The target is an alkylhydroperoxidase from Sneathiella: MTWITTIGYEEANSGLKELYDSNAENALPAWKRDVIGLYVSILNACDHDARQQFKKLRAHTADEQQANNILSALETGRPEQVFTGSDLAMLLYTNLLTTRPSQIDENMIDEMRGTGLEDSEILEINQAVAYFSYSNRTILGLGIIEENHIPECAAR

The starting design is a 68-residue minibinder: GKLTVEEQKLEVQRVDFRRRVQFLAENGSDPKLVAEFLELIDSPNFDDDLAYFLFKQINKEAMRLANQ

The site centres on a target helix bearing Tyr131, Tyr134, Ser135 and Thr138. Binder helix 1 follows it toward the target loop around Ile144, helix 3 covers target Tyr131 and nearby charges, and helix 2 meets target Leu16 and Leu19. All structures, and all judgments of how a substitution affects binding, are computed rather than measured.

## Design 1

With V5E, V12L and R64Y, the binder is predicted to hold the target far less firmly. Originally, binder Val5 nestles against target Ile139, Ile144 and Ile145, Val12 against target Thr138 and Leu142, and Arg64 against target Tyr9. Burying a charge among isoleucines may be costly, but the variant cannot be placed reliably, so the cause is uncertain.

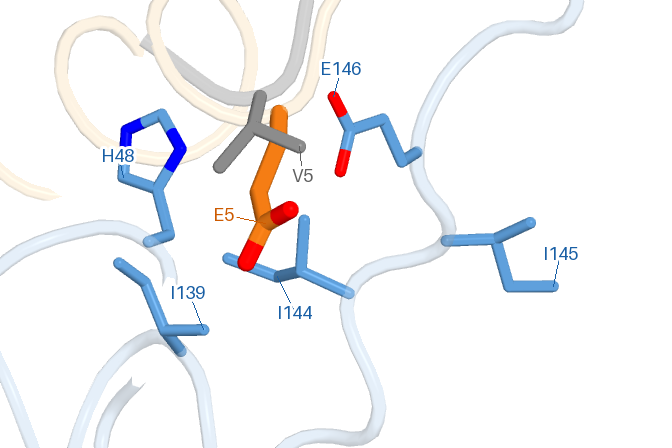
V5E is shown near target Ile139, Ile144 and Ile145, with the old side chain gray, the new orange and target residues blue. Only one of the repeated predictions is pictured each time, with dashes for its possible hydrogen bonds; the text counts only contacts that most of the models share.

## Design 2

L3M and Q13F together make the binder superior to the start in predicted binding. In helix 1, Gln13 touches only target Tyr134, whereas Phe13 spans Tyr131, Tyr134, Ser135 and Thr138, and binder Lys9 loses some packing. Met3 adds a backbone hydrogen bond to target Glu147. The ring's broader coverage plausibly helps, though neither substitution is tested alone. This becomes the working design.

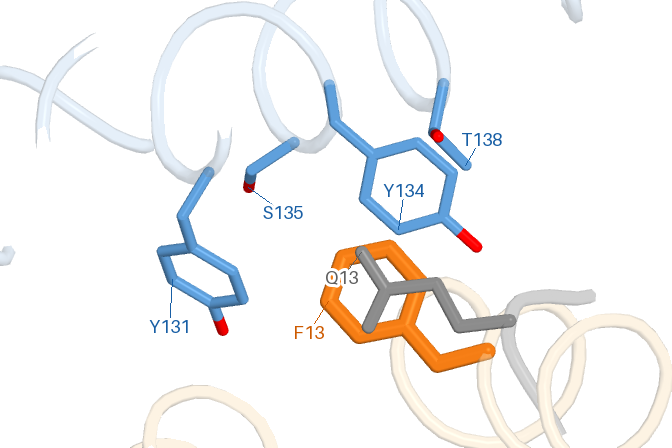
Q13F is shown with target Tyr131, Tyr134, Ser135 and Thr138.

## Design 3

The E6R, D16H, Y52W variant is expected to perform on par with the working design, which stays. Binder His16 preserves a hydrogen bond to target Tyr134, and Trp52 extends its packing to target Glu124 and Gln127. However, the binder shifts, Arg6 loses the bond to target His48, and binder Asp48 loses its polar contacts, perhaps cancelling any gain.

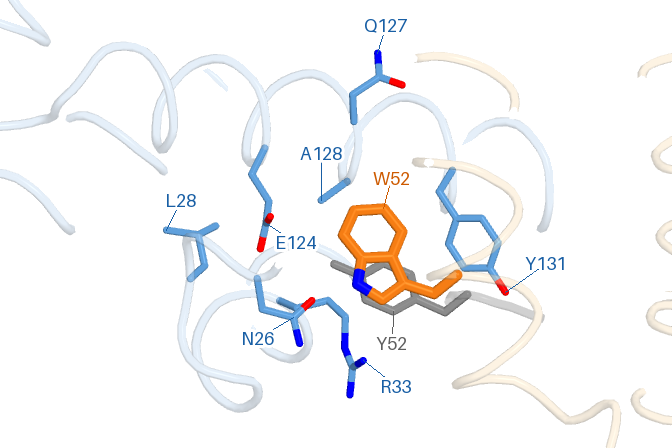
Y52W is shown with target Arg33, Glu124, Gln127 and Tyr131.

## Design 4

For E6M, R20E and L40I, the computed binding outlook is neutral, and none is kept. Binder Met6 trades a hydrogen bond to target His48 for packing against His48 and Gln52, apparently an even exchange. Binder positions 20 and 40 hardly engage the target before or after.

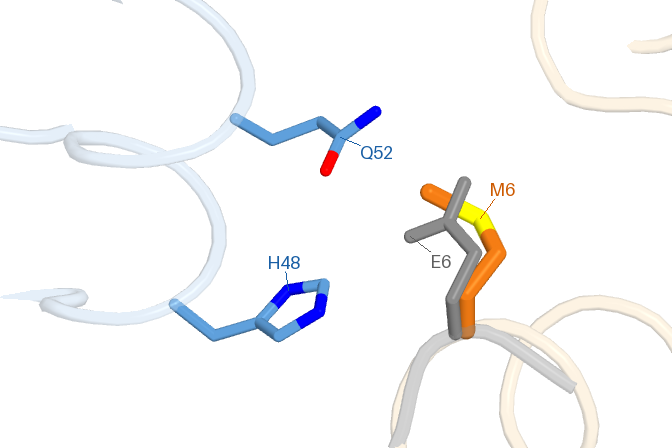
E6M is shown beside target His48 and Gln52.

## Design 5

Compared with the working design, Q8K with E39V is modelled as equivalent and is set aside. Binder Lys8 retains glutamine's hydrogen bond to the target Ile145 backbone and adds a salt bridge to Glu147, while binder Val39 settles against target Ile7. Salt bridges often yield little because both charges must shed water.

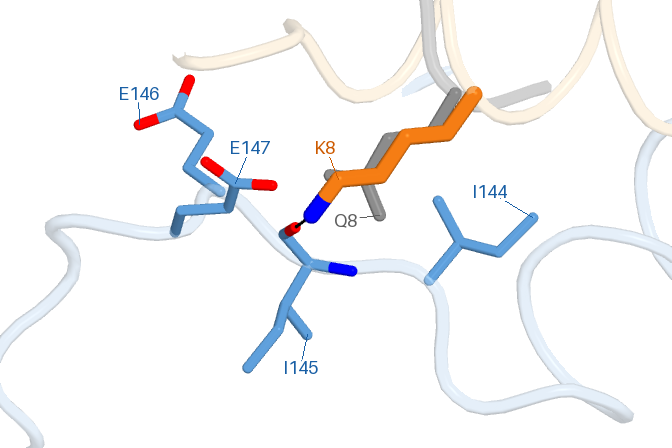
Q8K is shown along target Ile144 to Glu147.

## Design 6

With E6R, F13R and E39Q, the predicted grip is far weaker, and all are dropped. Binder Arg13 hydrogen-bonds to target Ser135 and Thr138 but gives up phenylalanine's contact with Tyr131. Binder Arg6 and Asp48 lose polar contacts, and Gln39 meets target Ile7. Design 3 tolerates similar polar losses, so removing the ring is the likelier cause.

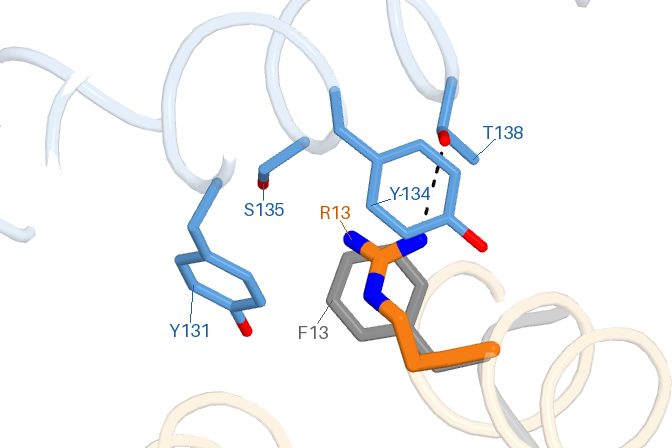
F13R is shown with target Tyr131, Tyr134, Ser135 and Thr138.

## Design 7

In predicted binding, M3L and D48E leave the binder level with the working design, so neither is adopted. Leu3 still bonds to target Glu147 through its backbone, which needs no particular side chain. In helix 3, Glu48 keeps the salt bridge to target Lys56 but loses the hydrogen bond to target Tyr131.

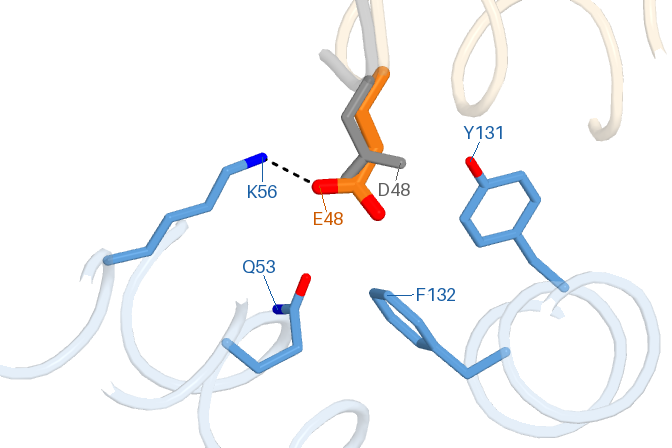
D48E is shown near target Lys56 and Tyr131.

## Design 8

The M3I variant performs about as well as the working design in the model and is not kept. Binder Ile3 maintains the backbone bond to target Glu147 and adds contact with His149, again suggesting that this loop position works through its main chain.

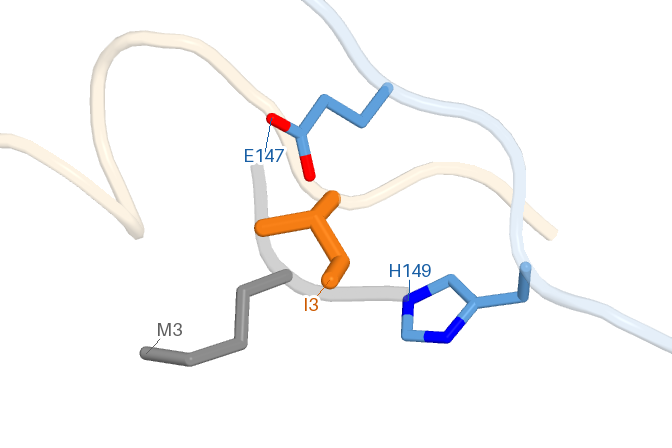
M3I is shown beside target Glu147 and His149.

## Design 9

For K60L, the predicted binding outlook is positive. This helix 3 position surrenders a salt bridge to target Glu124, and leucine only grazes target Glu25 and Leu123. The binder shifts, however: its Tyr52 now hydrogen-bonds to target Glu124, Leu50 reaches target Tyr20, and Phe37 moves from target Leu19 to Leu16. The benefit may come from this reseating, despite a few lost contacts. K60L joins the working design.

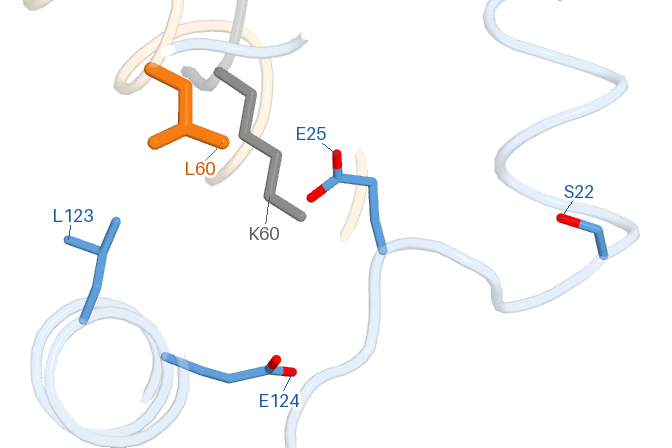
K60L is shown with target Glu25, Leu123 and Glu124.

## Design 10

Against the new working design, V5N, V12L and K56H are computed to be worse and are discarded. Binder Asn5 loses valine's packing with target His48 and Ile139, although Leu12 reaches target Ile144. Binder His56 loses lysine's bonds to target Glu25, Asn26 and Glu124. Either loss could explain the decline.

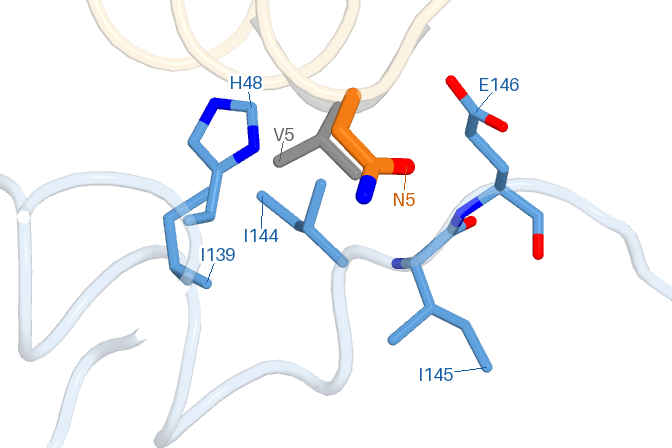
V5N is shown among target His48, Ile139, Ile144 and Ile145.

## Design 11

With P44E and Q57K, the binder is predicted to hold just as firmly, and the working design stands. Binder loop position 44 makes no lasting target contact. Lys57 turns glancing contacts into packing against target Leu16 and a salt bridge to Glu25, without evident benefit.

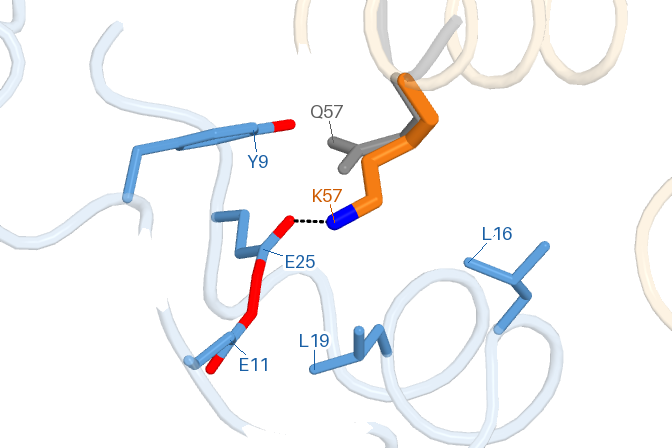
Q57K is shown near target Leu16, Leu19 and Glu25.

## Design 12

D48E alone leaves expected binding on par with the working design and is not adopted. The longer acid still pairs with target Lys56 and rests against Tyr131, but loses its hydrogen bonds to that tyrosine and approaches the like charge of target Asp49. Charge pairing and packing seem sufficient here.

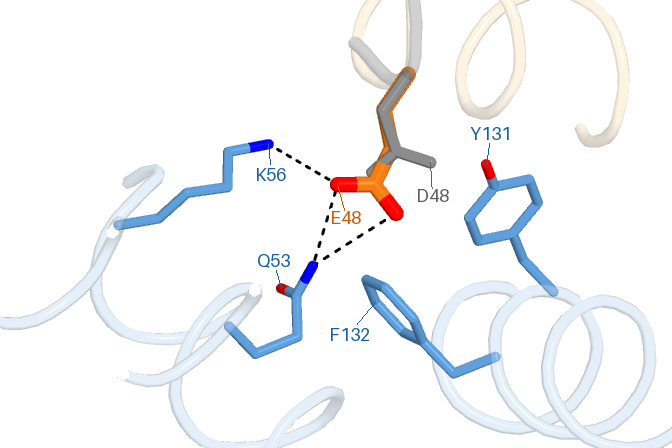
D48E is shown with target Gln53, Lys56 and Tyr131.

## Design 13

The D48W, F55Q variant is predicted to perform far worse and is dropped. Binder Trp48 cannot form the salt bridge to target Lys56, and Gln55 loses phenylalanine's packing with target Ala130 and Tyr134. Binder Phe13 also loses much of its footprint, suggesting that the pair disrupts the central aromatic cluster.

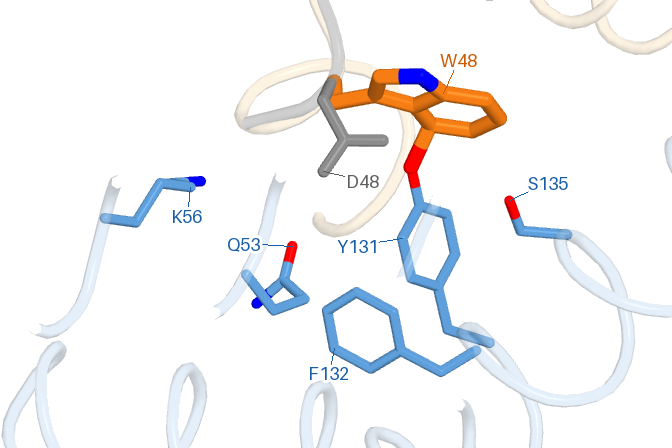
D48W is shown near target Lys56, Tyr131 and Phe132.

## Design 14

For K2L, E6K and D49N, the modelled outlook is neutral, and none carries forward. Binder Leu2 lets go of target Asn148, Lys6 loses the bond to target His48, and Asn49 loses the salt bridge to target Lys56. Binder Asp48 also parts from target Tyr131. The contacts do not explain why these losses are tolerated.

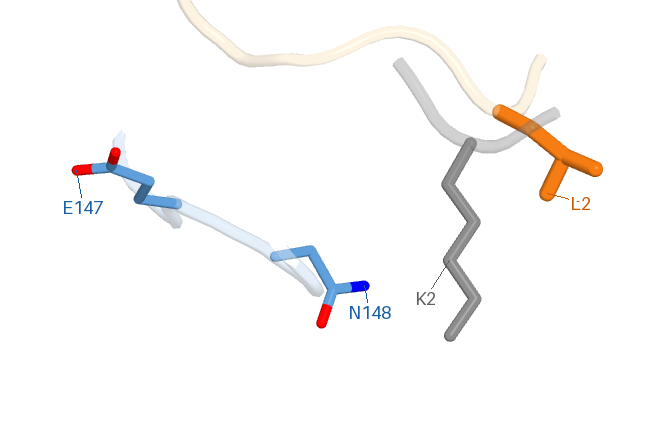
K2L is shown beside target Glu147 and Asn148.

## Design 15

A35D with D48E is computed as equivalent to the working design, which remains. Position 35 in helix 2 has no stable target partner either way. Binder Glu48 again keeps the bridge to target Lys56, this time hydrogen-bonding to target Gln53 instead of Tyr131.

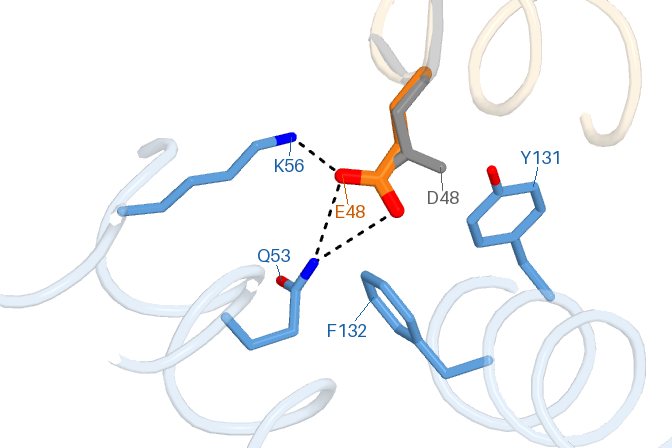
D48E is shown beside target Gln53, Lys56 and Tyr131.

## Design 16

With D16E and D48L, the binder is expected to hold far less firmly, and both are rejected. Binder Glu16 loses aspartate's hydrogen bond to target Tyr134, while Leu48 abandons target Lys56 and Tyr131 for Gln52. Loosening the hold on both tyrosines while removing a charge pair may explain the large drop.

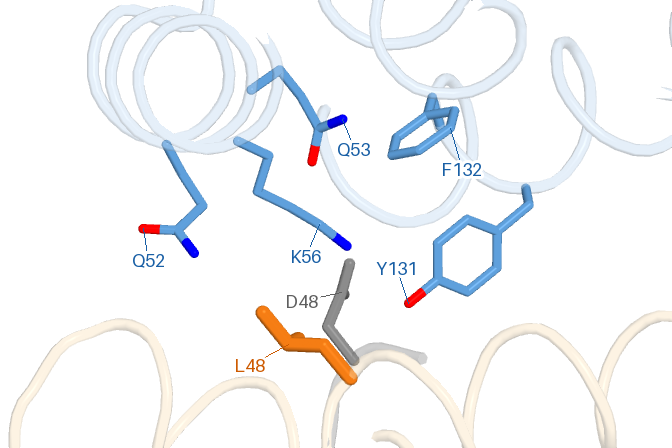
D48L is shown with target Gln52, Lys56 and Tyr131.

## Design 17

In predicted binding, D48Y makes the binder inferior to the working design and is not kept. The ring lies against target Gln53, Lys56 and Phe132 and hydrogen-bonds to Gln53, but the salt bridge disappears. Extra packing apparently cannot replace an acid beside this lysine.

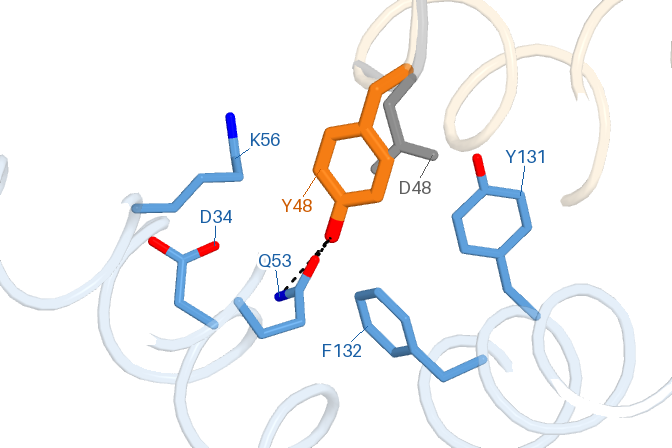
D48Y is shown among target Gln53, Lys56, Tyr131 and Phe132.

## Design 18

The D48E, Q57K, A62E variant is predicted to perform better and becomes the working design. Binder Glu48 keeps the bridge to target Lys56 and a hydrogen bond to Tyr131. Binder Lys57 engages target Leu16 and Glu25, and binder Asp49 regains its bridge to target Arg33. Glu62, like the alanine it replaces, has no lasting target contact. D48E is neutral alone, as is Q57K in design 11, so no single substitution can take the credit.

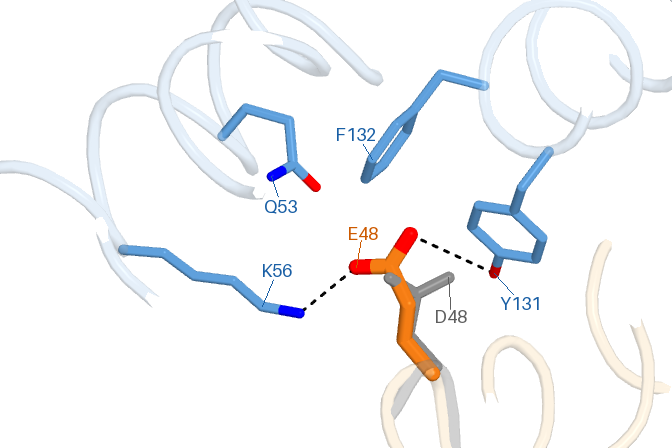
D48E is shown with target Lys56, Tyr131 and Phe132.

## What the target wants

The best design carries L3M, Q13F, D48E, Q57K, K60L and A62E, has a confidently modelled interface, and is predicted to bind far better than the start: GKMTVEEQKLEVFRVDFRRRVQFLAENGSDPKLVAEFLELIDSPNFDEDLAYFLFKKINLEEMRLANQ

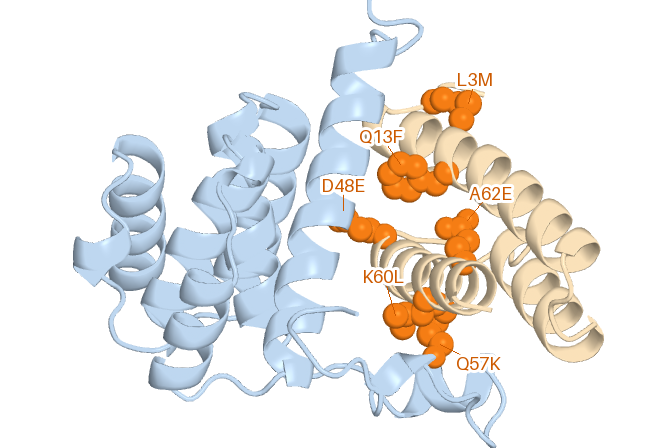
The final complex shows the target in pale blue and the binder in pale orange, with substituted side chains as orange spheres.

The predictions favor an aromatic centre, with binder Phe13, Phe17, Tyr52 and Phe55 around target Tyr131 and Tyr134. In helix 1, they favor nonpolar Val5 against the target's isoleucines and Asp16 bonded to target Tyr134. In helix 3, they favor an acid at 48 facing target Lys56, lysines at 56 and 57 facing target Glu124 and Glu25, and leucine over lysine at 60. Binder positions 3 and 6 appear tolerant.

Avoid replacing the acid at binder position 48 with a bulky uncharged residue. Polar or charged replacements at 5, 13 and 55 also look unfavorable, although that evidence comes only from combined substitutions.